# Mutating a nanobody against a trout CARD protein

Target, a CARD domain-containing protein from Salmo trutta (possibly a single domain of it): LQQQNHVQEQSALEYITNGRRRLIGRLQNLPLIVENLFQRKVLHEEEVSKIQAEVDRFDQTRKILDWVSAKGEAACYELLMILDITRKRTLDDADLQQWITFYPDILLSFRLALICWHCAF

Starting nanobody: QVQLQESGGGLVQAGGSLRLSCAASGSSISNYTMDWDRQAPGKQRELVATITTSGSANYADSVKGRFTISRDNAKNTVYLQMNSLKPEDTAVYYCNAHPTKSPARNEDYWGQGTQVTVSS

The two are predicted to dock like this:
């Protein structure tokens, strides 16, 4: 029995915003996250330097989330994918790991529809 | 459905200690991550300490080593032990409960706050 699994109105930006408190308090291994964002060209070298200059881990996390959110939906999507791929090293407990996987499962369905080409446009 | 009430705030001299309590009612806190935030006059509210359902705690660097968050699920209460207090710790302290496992939409519950004033 297929239930309606409409999730297409929940954007990556919205998902990050709704999870902000969880992420600020629980993200681990911020260097790994920042390096992946740099390699994906979400963050530029100057932004990486400014994040690394923050001493407080909670403030570093806030700066990452704020800059990624300000860059828009695609940047937020990249962050969610990075967190999902690295979740055993970056997310502090099983509940947070479970929370992040909810979004990629929706995106995987959306990506398969995109591969079906006419579904995306 | 969770109601939170903070207590234990007050006036204390620098170097002193206070213990804040956050009593919950309406639901058990056993399924919630519990936070302490603070807001100094003219500043934005900031996360100070957080404790998961399993008891794992994290702290802002400005309070690490001085503050300890703990939870007593049997008493449905969360505590913040504040030692070596400094004038910059002066703020209204708020208790927060938020679910850890829920889908993207989540609802935070906030207490009304308790004033902590640290005199120099």
């Amino acid at each position: 029995l297929q239930q309606q699994n409409h999730v297409q109105e929940q954007s990556a930006l919205e998902y990050i915003t709704n999870g902000r408190r969880r992420l600020i308090g629980r993200l681990q291994n911020l260097p790994l996250i920042v390096e992946n964002l740099f390699q994906r060209k979400v963050l530029h070298e100057e932004e990486v330097s400014k994040i690394q200059a923050e001493v407080d881990r909670f403030d570093q996390t806030r700066k990452i989330l704020d800059w990624v959110s300000a860059k828009g939906e695609a940047a937020c999507y990249e962050l969610l994918m990075i967190l999902d791929i690295t979740r055993k090293r970056t997310l502090d407990d099983a509940d947070l790991q479970q929370w992040i996987t909810f979004y990629p499962d929706i995106l995987l369905s959306f990506r398969l529809a995109l591969i079906c080409w006419h579904c995306a446009f | 459905q969770v109601q939170l009430q903070e207590s234990g705030g007050g006036l204390v001299q620098a170097g002193g200690s206070l213990r804040l309590s956050c009593a919950a009612s309406g639901s058990s806190i056993s399924n919630y991550t519990m936070d302490w935030d603070r807001q100094a006059p003219g500043k934005q509210r900031e996360l100070v300490a957080t404790i998961t359902t399993s008891g794992s705690a994290n702290y802002a660097d400005s309070v690490k080593g001085r503050f300890t968050i703990s939870r007593d699920n049997a008493k449905n209460t969360v505590y913040l032990q504040m030692n070596s207090l400094k004038p910059e710790d002066t703020a209204v302290y708020y208790c927060n409960a938020h679910p850890t496992k829920s889908p993207a939409r989540n609802e935070d519950y906030w207490g009304q706050g308790t004033q902590v004033t640290v005199s120099s």

The site was mostly helical, with a basic patch on the target (R21, R22, R26), nearby aspartates (D92, D93, D95) and aromatic residues (Y15, F58, W99, F102). Binder D35 and D37 formed salt bridges with target R21, CDR2 lay against target G25 and R26, and CDR3 reached target R22, D95 and F102.

All structures and outcomes here were predicted by computation, and none was measured. Numbering runs sequentially along each chain rather than by an antibody scheme. Mutations are always in the binder, and each design is compared with the baseline, the best design up to that point.

## T100→I + N106→F

This pair of CDR3 mutations scored below the baseline. Binder T100 had rested against target D95, while N106 only grazed target N18. The mutant could not be placed reliably, so its contacts offered no explanation.

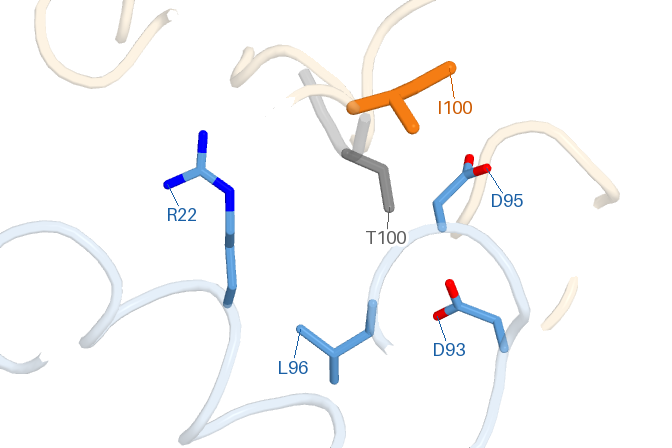
T100→I near target R22, D95 and L96, with the old side chain gray, the new one orange and target residues blue. Dashes in these pictures mark polar contacts in a single prediction; the text follows the consensus of the predictions, so the two can differ.

## H98→P + R105→G

Predicted affinity decreased sharply with these CDR3 mutations. Binder H98 had leaned on target R22, and R105 had brushed target N18. Proline restricts a backbone and glycine loosens it, so the loop may have changed shape, but no dependable pose emerged to show this.

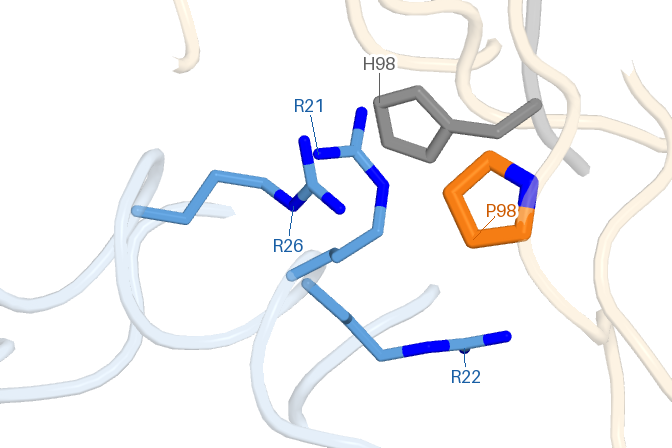
H98→P beside target R21, R22 and R26.

## Y59→M + N96→D

This design scored far below the baseline. Binder Y59 in CDR2 had hardly reached target F58, and N96 in CDR3 had packed against target R21. Aspartate might seem a natural partner for arginine, but binder D35 and D37 already paired with it. The pose was too uncertain to reveal the cause.

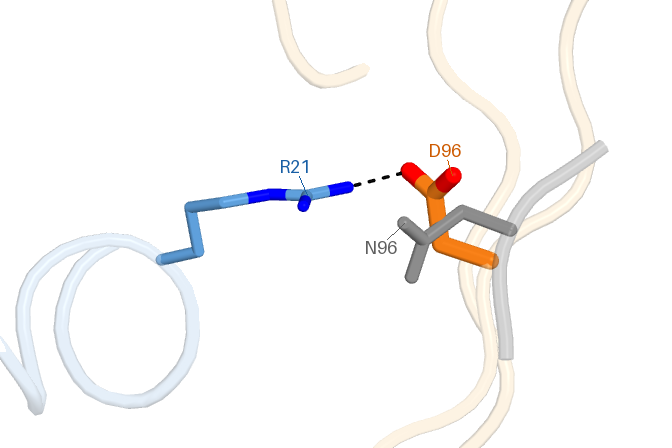
N96→D beside target R21.

## N106→A + D108→S

These mutations left predicted affinity about the same. Position 106 exchanged a faint contact with target N18 for one with R22, and position 108 remained at the edge of target R21. Neither CDR3 side chain appeared to contribute much at this stage. The baseline was retained.

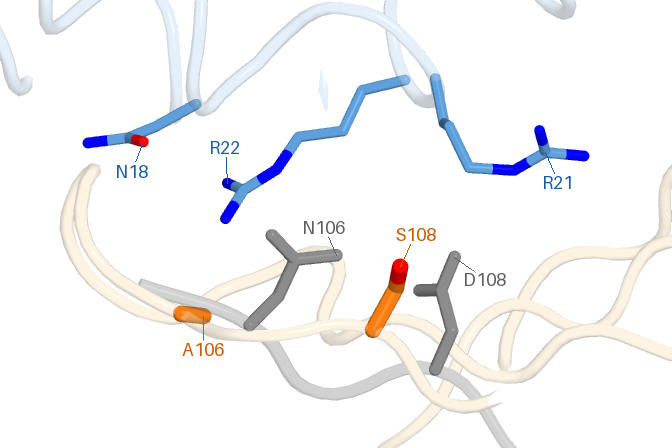
N106→A + D108→S near target N18, R21 and R22.

## T50→S + R105→Y

The combination was computed to be unfavorable. Serine removed a methyl group from CDR2 residue T50, which had sat against target G25, and tyrosine replaced a CDR3 arginine that skimmed target N18. Without a trustworthy pose, the loss could not be traced to either.

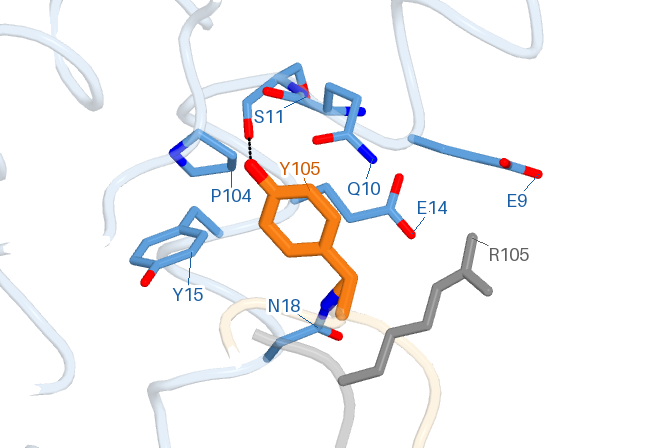
R105→Y near target Q10, E14, Y15 and N18.

## A104→F + N106→F

This design scored above the baseline and replaced it. Binder F106 packed against target N18 and R22, where asparagine had made only glancing contact. F104 gave up alanine's packing on target Y15 and just reached Q10. The contacts pointed to F106, whose ring could cover the flat part of an arginine, although the same mutation had scored lower alongside T100→I.

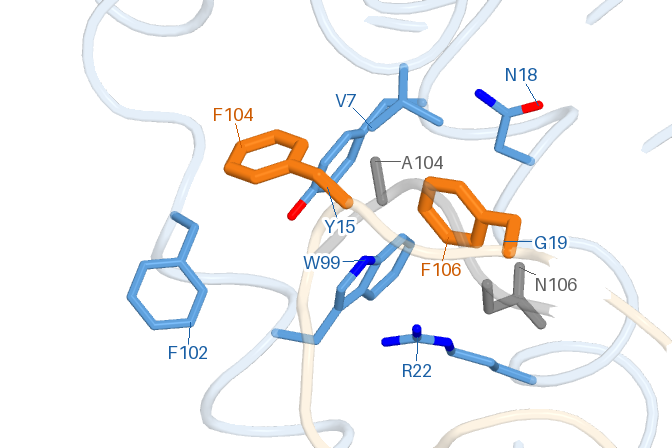
A104→F + N106→F near target Y15, N18, R22 and W99.

## N58→Y + E107→S

These mutations were expected to reduce affinity greatly. Binder N58 in CDR2 had hydrogen-bonded to target D92 and the G25 backbone while packing on target F58. E107 in CDR3 had no persistent contact. Losing the compact, well-connected amide seemed the likelier cause, though the mutant's pose was unresolved.

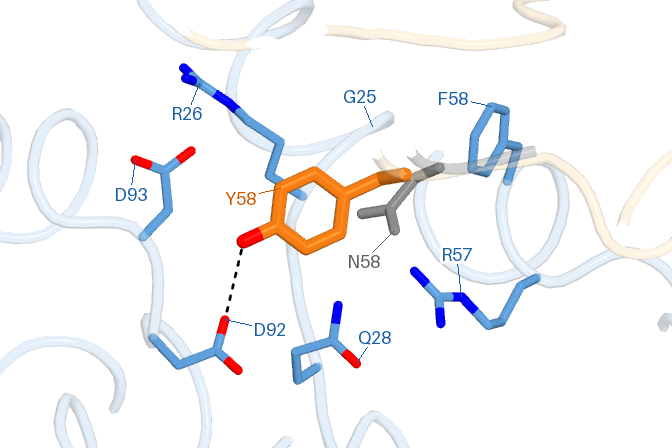
N58→Y among target G25, R57, F58 and D92.

## H98→A + T100→I

Predicted affinity increased, and this design became the baseline. Binder H98 had packed against target R21 and R22, whereas A98 hydrogen-bonded through its backbone to R22 and R26. T100 had hydrogen-bonded to target D95. I100 held that residue through a backbone hydrogen bond and packed against it and target R22, L96 and W99.

Binder T33 also engaged target R26 and D93, while S56 lost its bonds to R26. Since isoleucine had earlier appeared in a lower-scoring design, its value probably depended on its neighbors, with the smaller residue at 98 perhaps letting the loop settle.

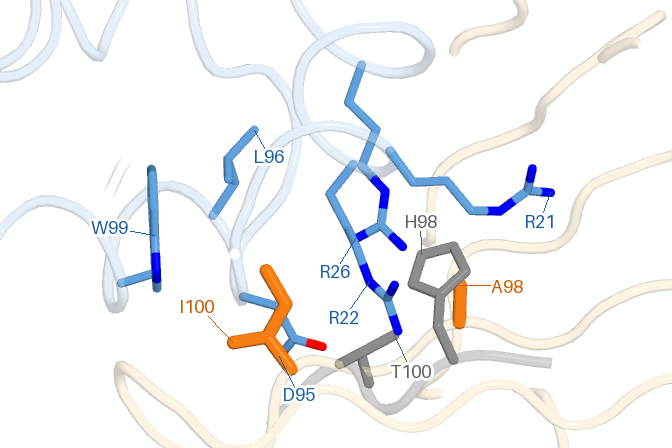
H98→A + T100→I near target R22, R26, D95 and W99.

## N96→D + P103→L

This pair was expected to hurt badly. Binder N96 had hydrogen-bonded to target R21, and P103 had packed on target F102 with a backbone bond to W99. The pose shifted, leaving D96 paired with target K88 and L103 grazing target R40 and I85. Both designs containing D96 had now fared poorly, though neither tested it alone.

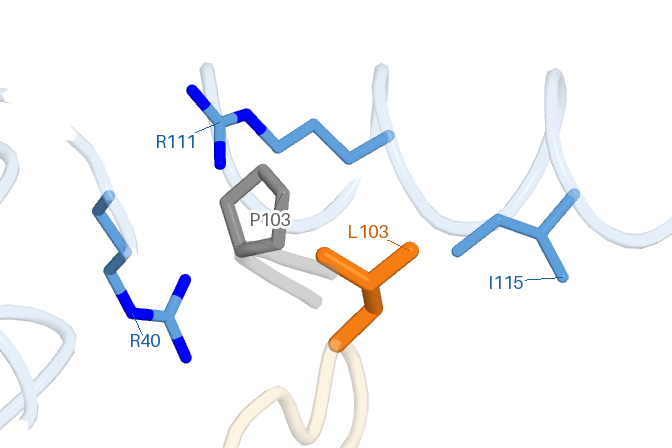
P103→L near target R40, R111 and I115, with the old binder superimposed on the new pose.

## T33→S + A98→G

These mutations were computed to be favorable and were carried forward. In CDR1, S33 preserved threonine's packing on target R26 and hydrogen bond to D93. G98 kept the backbone bond to target R22 but lost the one to R26. Binder D35 gained a salt bridge with target R26, and T50 bonded to the target G25 backbone, although binder N96 and P99 lost hydrogen bonds. Trimming the side chains may have made room for the target's arginines.

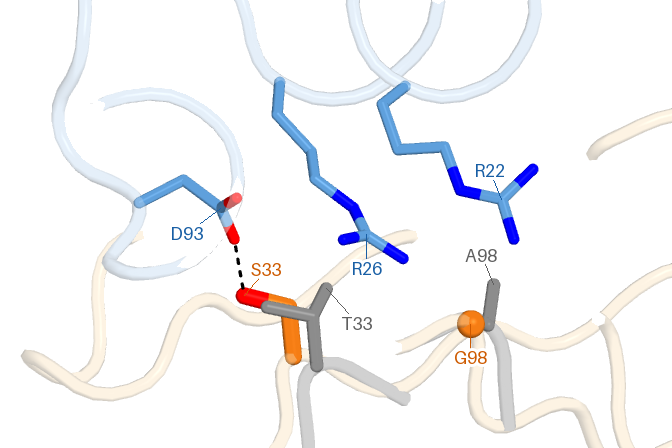
T33→S + A98→G beside target R22, R26 and D93.

## S33→M + D108→Y

Predicted affinity fell steeply. Binder M33 packed on target R22 and R26 but lacked serine's bond to D93, and the bridge from binder D35 to R26 disappeared. D108 had by now formed salt bridges with target R21 and R22, and tyrosine merely packed on R21. Nonpolar contact appeared a poor substitute for charge pairing here.

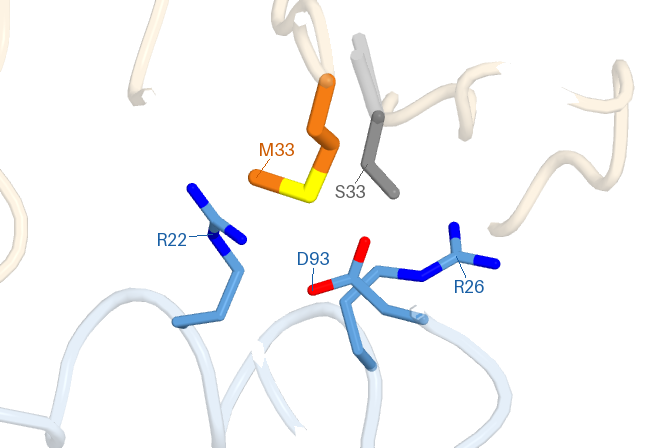
S33→M beside target R22, R26 and D93.

## S33→W + S56→F

This design fell far below the baseline. Binder W33 still bonded to target D93 and touched R22, R26, D95 and L96. In CDR2, F56 replaced serine's hydrogen bond to target D92 with packing, and T52 lost its hold on D92 as well. The large rings may have displaced CDR2 and left that carboxylate short of polar partners.

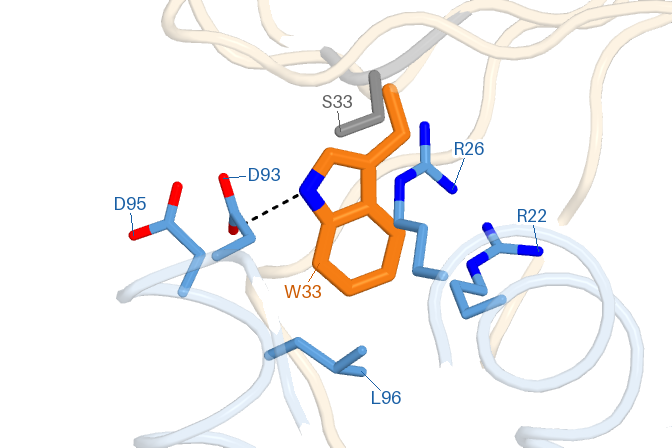
S33→W among target R22, R26, D93 and D95, with the old binder superimposed on the new pose.

## T50→H + P103→R

The pair was computed to be strongly unfavorable. Binder H50 traded threonine's bond to the target G25 backbone for one to R26, while R103 still packed on target F102. Backbone-mediated bonds from binder T52, I100 and F104 to target D92, D95 and N18, respectively, were lost, suggesting that both CDR2 and CDR3 had been disturbed.

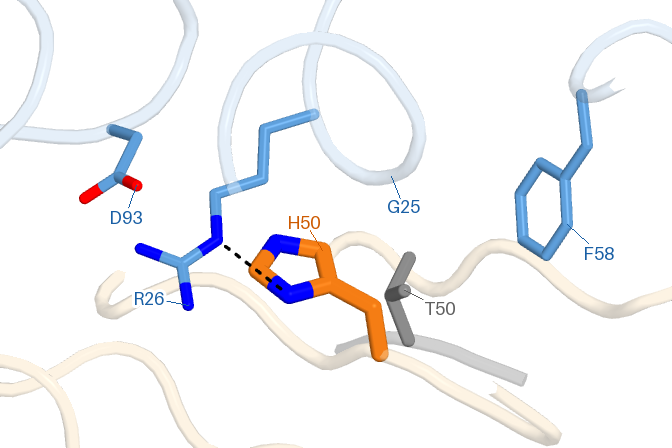
T50→H near target G25, R26 and F58.

## S56→T + F104→G

This design scored level with the baseline, which was kept. Binder T56 preserved the hydroxyl bond to target D92. G104 retained the backbone bond to target N18 but gave up the ring's packing, which by then covered target Q10, Y15 and F102. The ring therefore seemed dispensable, unless threonine offset its loss.

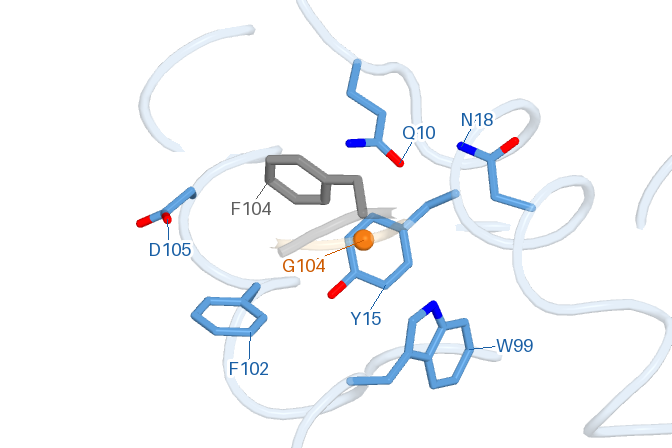
F104→G near target Q10, Y15, N18 and F102.

## T50→Y + I100→R

These mutations were expected to reduce affinity substantially. Binder Y50 kept the bond to the target G25 backbone and added one to D92. R100 formed a salt bridge with target D95 and a hydrogen bond to Q98, but lacked isoleucine's backbone bond to D95. Binder S33 and T52 lost their bonds to target D93 and D92, so the longer side chains may have gained contacts at the expense of the surrounding fit.

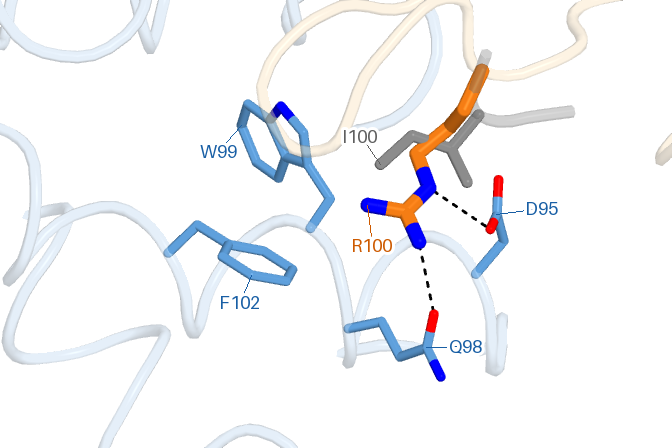
I100→R beside target D95, Q98 and W99.

## G98→I + D108→G

A large decrease in predicted affinity followed. Binder I98 packed against target R21 and R22 in place of glycine's backbone bond to R22. G108 lost aspartate's salt bridges to those arginines and made no lasting contact. Crowding and lost charge pairing were both plausible causes.

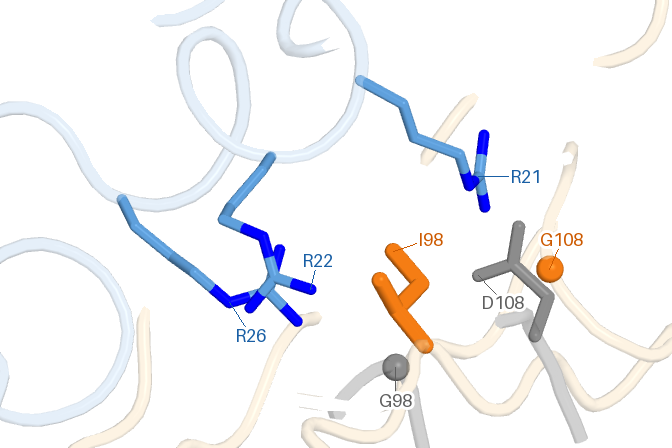
G98→I + D108→G near target R21, R22 and R26.

## G98→P + I100→T

This combination scored far below the baseline. Binder P98 touched target R22 without the backbone bond. T100 only brushed target D95 and Q98, losing isoleucine's bond to D95 and its packing on W99. As with the earlier proline at 98, an altered loop shape was possible, but the effect was not isolated.

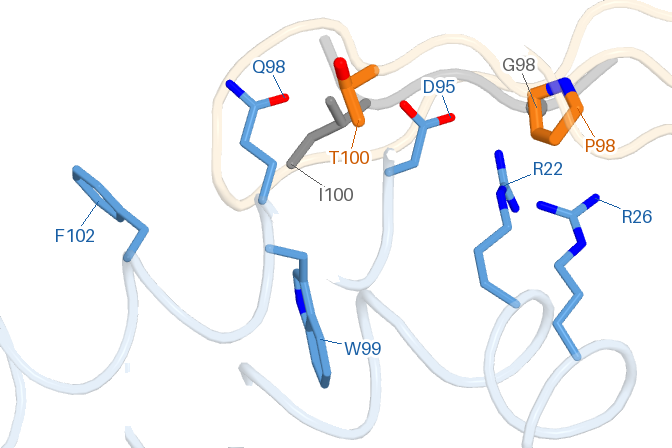
G98→P + I100→T near target R22, D95, Q98 and W99.

## The resulting nanobody

The best design carried T33→S + H98→G + T100→I + A104→F + N106→F. It scored far above the starting nanobody, and its interface was predicted with confidence.

Final sequence: QVQLQESGGGLVQAGGSLRLSCAASGSSISNYSMDWDRQAPGKQRELVATITTSGSANYADSVKGRFTISRDNAKNTVYLQMNSLKPEDTAVYYCNAGPIKSPFRFEDYWGQGTQVTVSS

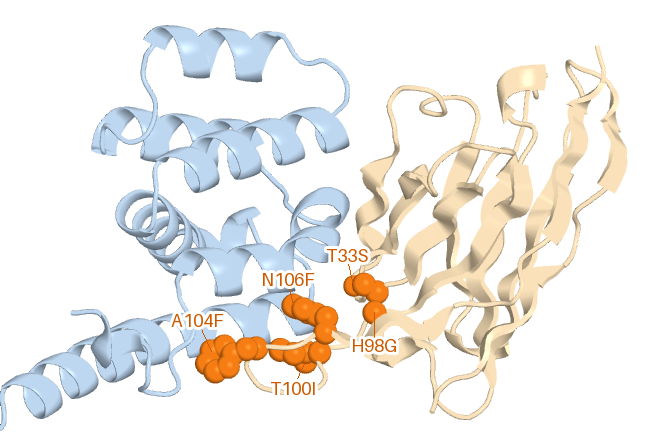
The whole final complex, with the target pale blue, the binder pale orange and side chains that differ from the start as orange spheres.

## What the target wants from a binder

The predictions favored acidic binder residues at 35, 37 and 108 facing the target's R21, R22 and R26 patch, with glycine or alanine at 98 allowing a backbone bond to R22. They also favored compact polar residues: S33 for target D93, T50 and N58 for the G25 backbone, and T52, S54 and serine or threonine at 56 for D92.

Hydrophobic side chains were favored in CDR3, with I100 and F106 against target D95 and W99, F106 also covering R22, and P103 on target F102. A ring at 104 appeared optional.

The predictions argued against bulk at binder 33, 50, 56 and 58, proline or isoleucine at 98, aspartate at 96, and replacing P103 or the salt-bridged D108. Because mutations came in pairs, these preferences remained inferences, and added contacts often accompanied lower predicted affinity when existing hydrogen bonds were lost.